Side-chain edits at the interface of a nanobody and an ABM domain protein

The nanobody covers a surface of helices, strands and adjoining loop on its target, an ABM domain-containing protein from Alphaproteobacteria. Aromatic and aliphatic side chains lie there among polar and charged ones. All structures and effects described here come from computational prediction of the interface, and none is measured.

Target sequence: MANNKPKLFLFAVIQVKPEYFSAAKAALDEIIQPTLQEPGCHVFSAFVSKDRSDTLHLFECFENEDALNAHYAQDYTTSVFKKYETWLSAPVEVTKMYASSQVSWEQFHA

Starting nanobody sequence: EVQLVESGGGVVQPGGSLRLSCAASGFTIRTANLYWYRQAAGIERELIASILLYVIAEYVKSVKGRFTISRDNSENTMYLQMNSLRAEDTGLYYCATSDISDVDPNNISHWGQGTLVTVSS

Numbering is sequential along each chain and follows no antibody scheme. At the start, nanobody residues Leu53, Tyr54, Val55 and Ile56 in CDR2 surround Phe81 on a target helix, while Val55 and Ala57 form backbone hydrogen bonds with Val92 on a target strand. Target Glu85 meets the nanobody's Arg30 in CDR1 and its framework residues Arg71 and Asn73.

1. Thr31 to Glu in CDR1, with Val103 to Thr in CDR3, ranks better than the start and becomes the current lead. Neither residue at position 31 holds a steady target contact in this comparison. Thr103 gives up the valine's packing against target Asn69, and nanobody Arg30 stops packing against target Glu85. These contacts do not explain the gain.

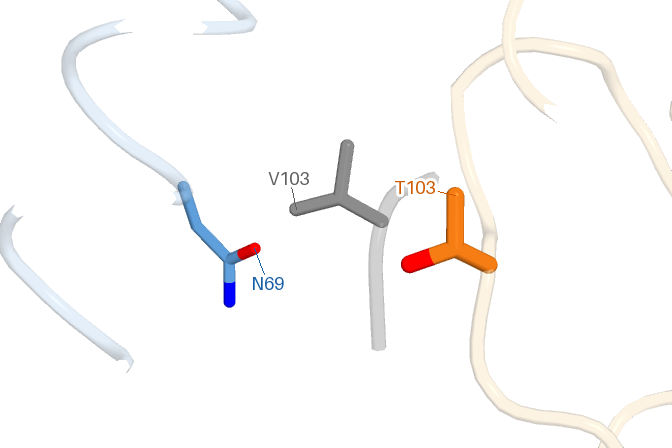
Val103 to Thr is shown beside target Asn69, with the old side chain gray, the new one orange and the target residue blue. Each close-up shows one of several predicted models, with close polar atoms joined by dashes; the discussion ignores those that don't recur across predictions.

2. Tyr54 to Phe and Ile56 to Ala, both in CDR2, score far below the current lead and are dropped. In the lead, Tyr54 lies against target Phe81 and Lys82, and Ile56 against target Tyr72 and Phe81. The variant cannot be placed reliably on the target. Alanine may leave a gap beside the aromatic rings, although the loss of the tyrosine hydroxyl could also matter.

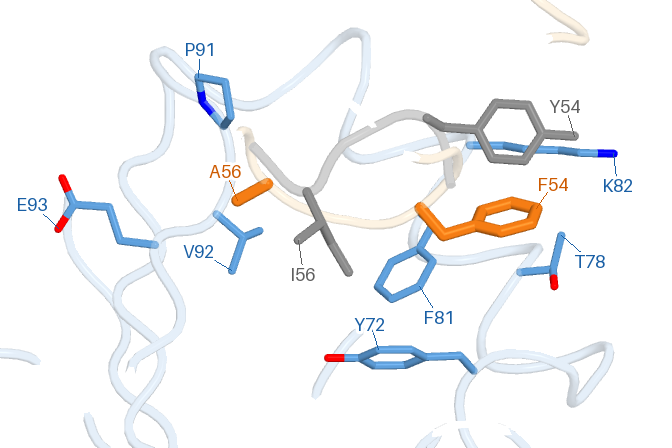
Tyr54 to Phe and Ile56 to Ala are laid onto the earlier pose, with target Tyr72, Thr78, Phe81, Lys82, Pro91, Val92 and Glu93.

3. Arg30 to Tyr with Val55 to Asn is predicted to weaken binding greatly, so the lead stands. Arg30 forms a salt bridge with target Glu85 in the lead, and Val55 nestles among target Phe81, Tyr84, Glu85 and Val92. No dependable arrangement emerges for the variant. A polar amide probably suits this largely nonpolar site poorly, but its effect cannot be separated from removal of the arginine's charge.

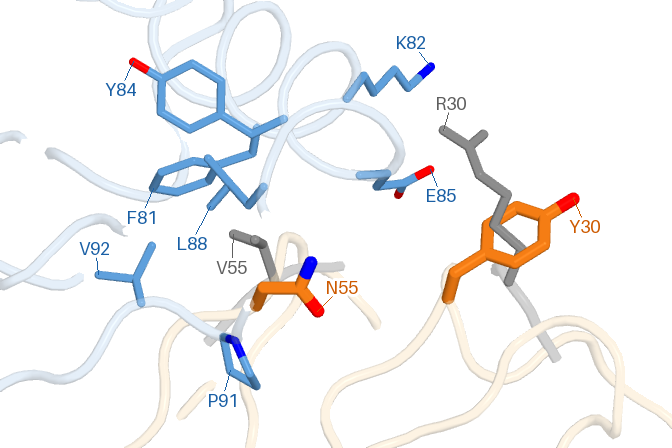
Val55 to Asn and Arg30 to Tyr appear with target Phe81, Lys82, Tyr84, Glu85, Leu88, Pro91 and Val92.

4. Tyr54 to Asn ranks about level with the current lead and is not adopted. Packing against target Phe81 and Lys82 gives way to packing and a hydrogen bond with target Glu85. Among other shifts, nanobody Asn73 loses its hydrogen bond to that glutamate, and Thr103 reaches target Tyr72. The gains may offset the losses, and an aromatic ring appears dispensable at position 54.

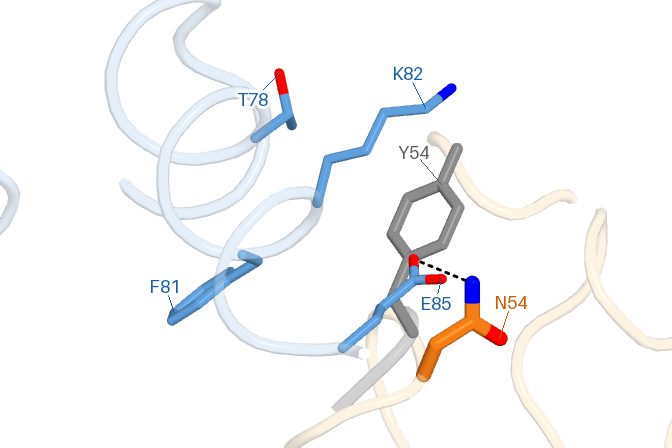
Tyr54 to Asn is shown with target Thr78, Phe81, Lys82 and Glu85.

5. Ile56 to Asn underperforms the current lead by a wide margin in silico, and isoleucine stays. The isoleucine rests against target Tyr72 and Phe81, whereas the variant has no convincing placement. As the only edit, it isolates position 56. Asparagine is of broadly similar size but polar, which suggests that these rings need a hydrophobic partner.

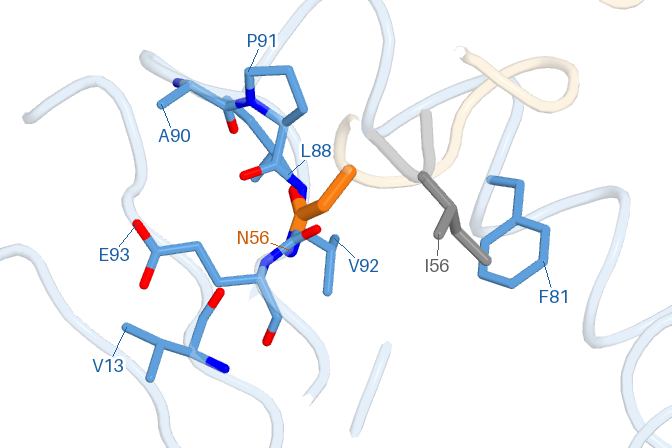
Ile56 to Asn is laid onto the earlier pose, with target Val13, Phe81, Leu88, Ala90, Pro91, Val92 and Glu93.

6. Leu53 to Trp and Ile56 to Trp together rank far worse than the current lead and are set aside. Both original side chains contact target Tyr72 and Phe81, and with the tryptophans the nanobody's position becomes uncertain. Hydrophobic character alone seems insufficient. The bulky indoles may overfill the space, though either could be responsible.

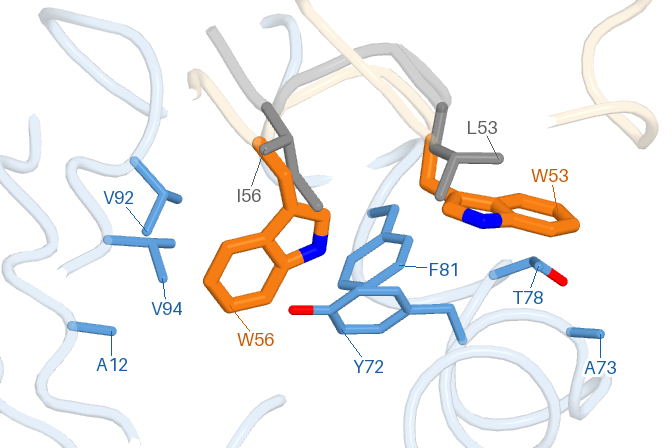
Ile56 to Trp and Leu53 to Trp appear with target Ala12, Tyr72, Ala73, Thr78, Phe81, Val92 and Val94.

7. Arg30 to Leu with Leu53 to Gly scores below the current lead, which is retained. Leu30 only grazes target Glu85, where arginine makes a salt bridge. Gly53 has marginal contact with target Phe81, in place of leucine's packing against that ring and target Tyr72. Either loss could account for the decline, and glycine may also loosen CDR2.

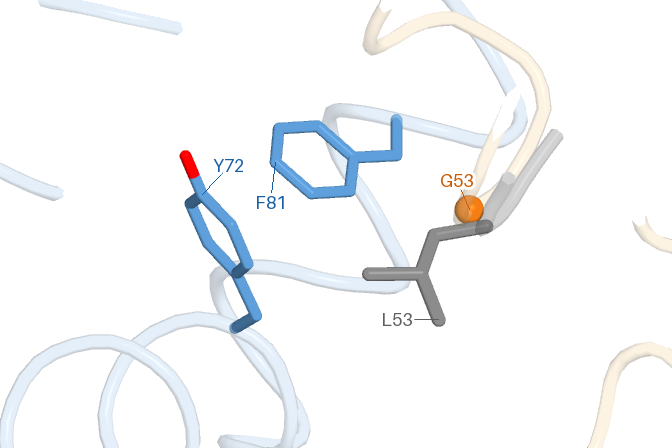
Leu53 to Gly is shown with target Tyr72 and Phe81.

8. Leu52 to Ile in CDR2 is predicted to strengthen binding, and this variant becomes the current lead. Leucine has no persistent target contact, whereas isoleucine packs against target Tyr72. Nanobody Arg30 also settles against target Glu85 and Lys82, despite sharing the lysine's charge. The edit preserves size, so branching nearer the backbone probably gives a better fit to the tyrosine ring.

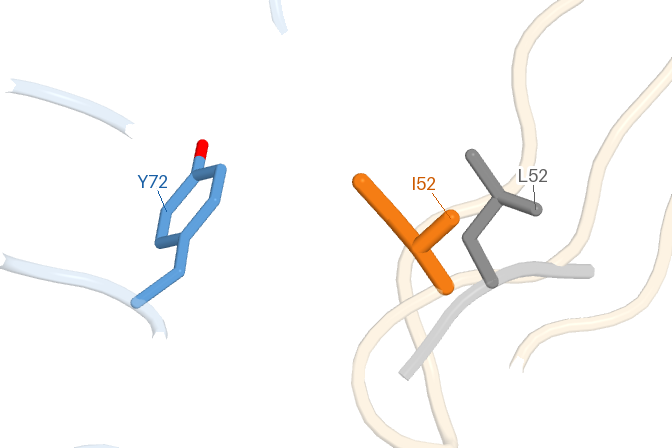
Leu52 to Ile is shown beside target Tyr72.

9. Glu31 to Ser ranks far worse than the current lead, so glutamate is kept. In this lead Glu31 forms a salt bridge with target Lys82, while the short, neutral serine finds no steady partner. A salt bridge gained between nanobody Glu58 and target Lys96 does not compensate. The result points to a need for negative charge within reach of target Lys82.

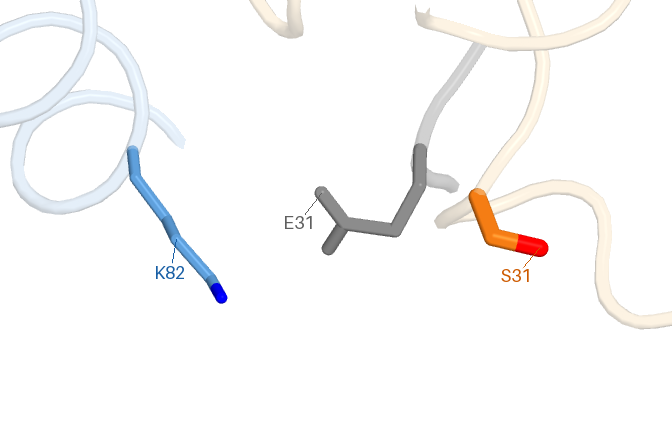
Glu31 to Ser is shown beside target Lys82.

10. Thr103 to Val, a return to the starting residue, underperforms the current lead in silico and is not carried forward. Threonine hydrogen-bonds to target Asn69 and leans on target Tyr72. Valine packs against both but lacks the hydroxyl for that bond, and nanobody Ile56 loses contact with target Val92. Because the two side chains are nearly the same shape, the hydroxyl is the likely advantage.

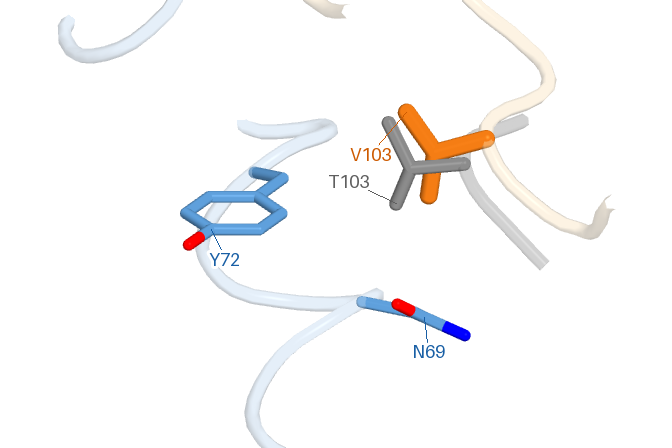
Thr103 to Val appears with target Asn69 and Tyr72.

11. Arg30 to Leu, paired with Ser101 to Asp in CDR3, is predicted to weaken binding, leaving the lead unchanged. Leu30 still rests against target Glu85 but cannot form the salt bridge. Ser101 brushes target Ala73, whereas Asp101 has no stable contact. Nanobody Ile52 and Thr103 both leave target Tyr72, and gains elsewhere, including a backbone hydrogen bond from Ala57 to target Val92, apparently fall short of making up the difference.

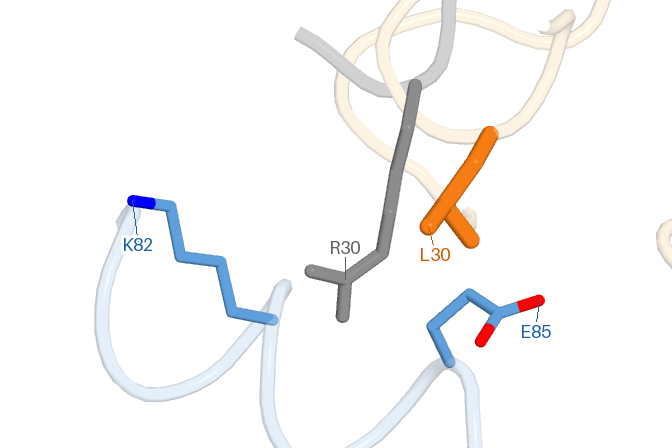
Arg30 to Leu is shown with target Lys82 and Glu85.

12. Ile52 to Val and Thr103 to His score below the current lead, and neither is kept. The shorter valine no longer reaches target Tyr72. Histidine only skims target Asn69 and Ala73, without threonine's hydrogen bond or packing. Nanobody Ile56 also leaves target Tyr72, and Glu31 loses its salt bridge to target Lys82. Poorer coverage of the tyrosine is a plausible cause, to which both edits could contribute.

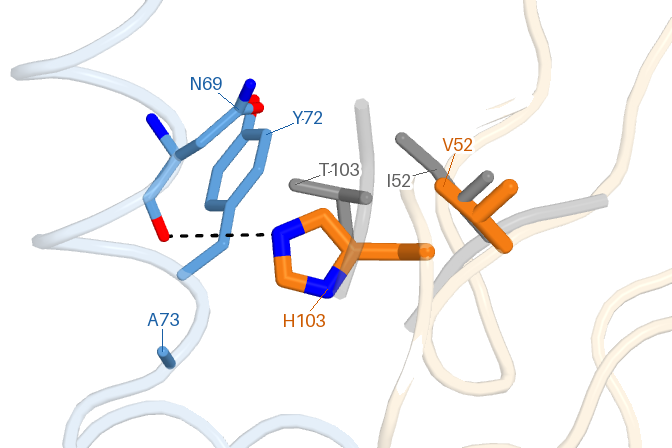
Thr103 to His and Ile52 to Val appear with target Asn69, Tyr72 and Ala73.

13. Val55 to Trp is predicted to weaken binding severely, and valine remains. In the current lead it fits among target Phe81, Tyr84, Glu85 and Val92, with its backbone hydrogen-bonded to that of target Val92. The variant yields no trustworthy complex. An indole is probably too large for this niche between helix and strand, and may force the paired backbones apart.

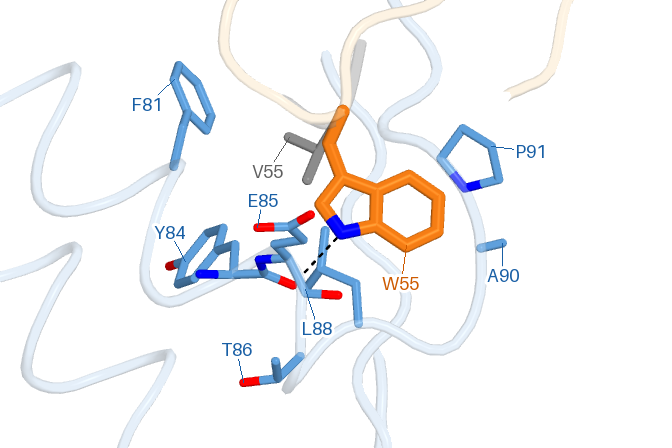
Val55 to Trp is shown with target Phe81, Tyr84, Glu85, Thr86, Leu88, Ala90 and Pro91.

14. Arg30 to Glu scores about the same as the current lead, which keeps its arginine. Arg30 forms a salt bridge with target Glu85 while lying near the like charge of target Lys82. Glu30 mirrors this, pairing with the lysine and lying near the glutamate. Either charge thus meets both attraction and repulsion, which may explain why the reversal matters so little.

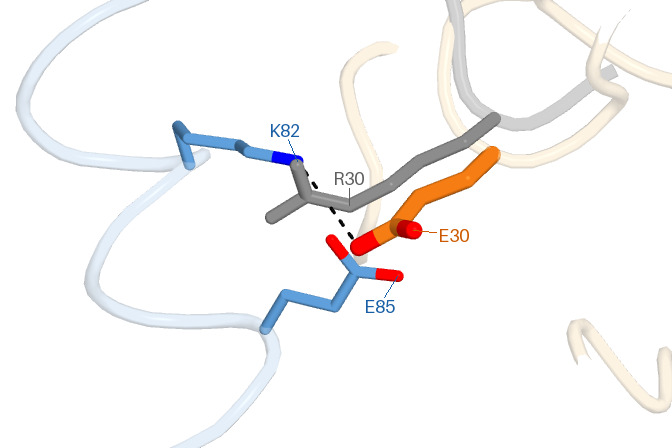
Arg30 to Glu is shown with target Lys82 and Glu85.

15. Ile100 to Val and Thr103 to Val, both in CDR3, rank worse than the current lead and are dropped. Position 100 has no steady target contact with either side chain. Val103 touches target Asn69 without hydrogen-bonding to it, and both this position and nanobody Ile52 lose target Tyr72. The decline agrees with that of Thr103 to Val alone, so it says little about position 100.

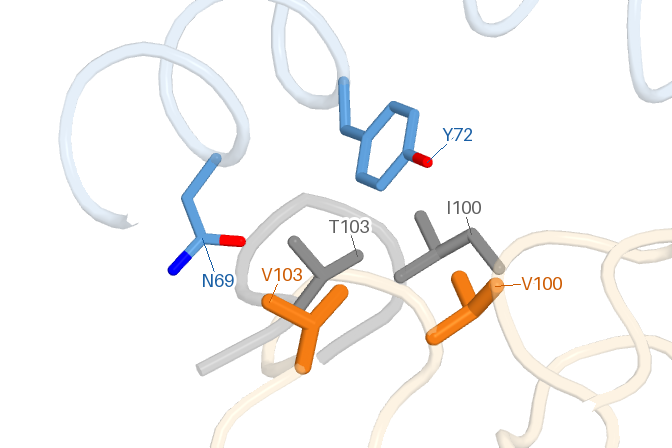
Thr103 to Val and Ile100 to Val appear with target Asn69 and Tyr72.

16. Ser101 to Lys with Asp104 to Asn outperforms the current lead in silico and replaces it. Where serine scarcely reaches target Ala73, lysine lies along target Ala73 and Thr78 and forms a salt bridge with target Asp75. Asn104 lightly touches target Asn69 and removes a negative charge from the vicinity of target Asp66. Both edits plausibly suit CDR3 to this acidic region, and neither can be credited alone.

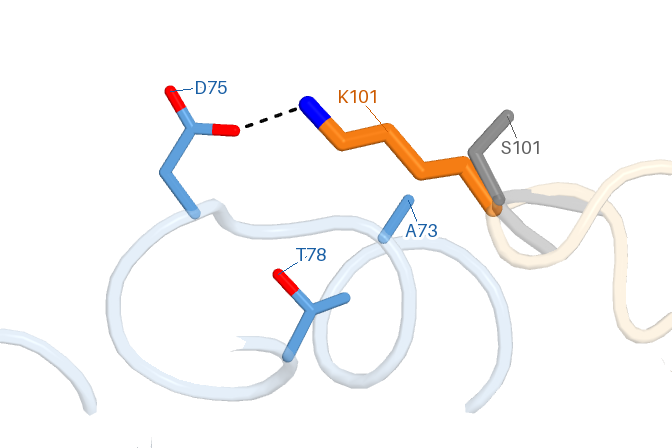
Ser101 to Lys is shown with target Ala73, Asp75 and Thr78.

17. Lys101 to Pro with Asn104 to Asp scores far below the current lead and is not adopted. Proline loses the lysine's packing and its salt bridge to target Asp75, and only grazes target Asn69. Asp104 makes no lasting contact. Farther away, nanobody Glu31, Val55 and Ile56 lose contact with target Lys82, Leu88 and Val92, respectively. The more negative charge, or a proline constraint on the CDR3 backbone, may unsettle the wider interface.

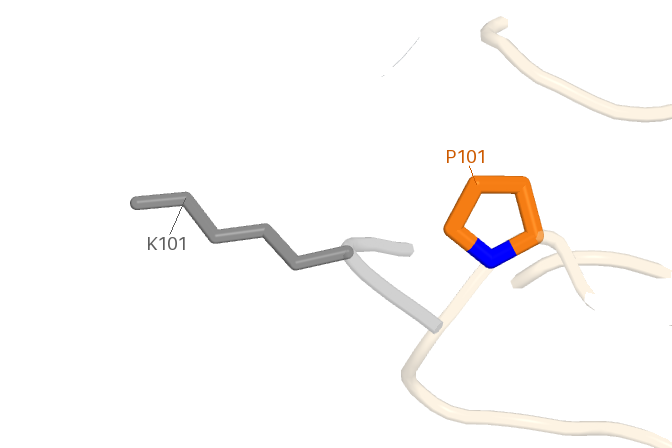
Lys101 to Pro is shown with the old nanobody laid onto the new pose and no target residue close enough to draw.

The best design overall is variant 16, which ranks far better than the start and has a confidently predicted interface. It carries Thr31 to Glu, Leu52 to Ile, Ser101 to Lys, Val103 to Thr and Asp104 to Asn.

Final nanobody sequence: EVQLVESGGGVVQPGGSLRLSCAASGFTIREANLYWYRQAAGIERELIASIILYVIAEYVKSVKGRFTISRDNSENTMYLQMNSLRAEDTGLYYCATSDIKDTNPNNISHWGQGTLVTVSS

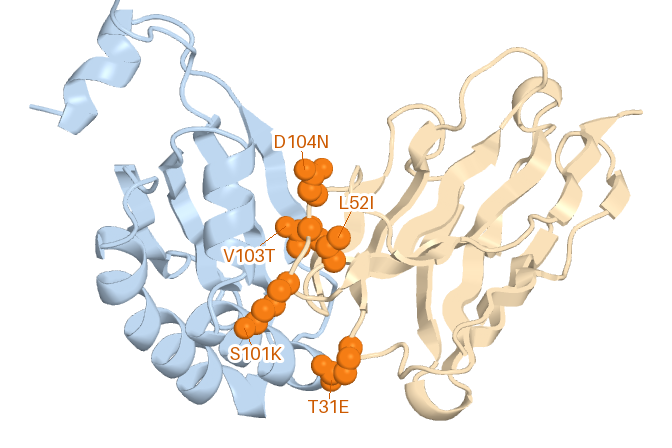
The whole final complex is shown with the target pale blue, the nanobody pale orange and the side chains that differ from the start as orange spheres.

Against this target, the predictions favor a core of medium-sized aliphatic side chains in CDR2. Ile52, Leu53 and Ile56 together cover target Tyr72 and Phe81, while Val55 fills the neighboring niche and pairs its backbone with target Val92. Tryptophan at 55 and asparagine at 56 are each strongly disfavored, and paired edits that shrink or enlarge positions 53 or 56 also fare poorly. Position 54 is more permissive, accepting tyrosine or asparagine.

Around that core, the predictions favor matched polar partners: Glu31 for target Lys82, the hydroxyl of Thr103 for target Asn69, and Lys101 for target Asp75, combined with a neutral Asn104. Nanobody position 30 accepts arginine or glutamate, while framework Arg71 and Asn73 engage target Glu85 but remain untested. The changes to avoid, on these predictions, are polar or oversized side chains in the aliphatic core, loss of the acid at 31 or the hydroxyl at 103, and, more tentatively, proline at 101 or added negative charge in CDR3.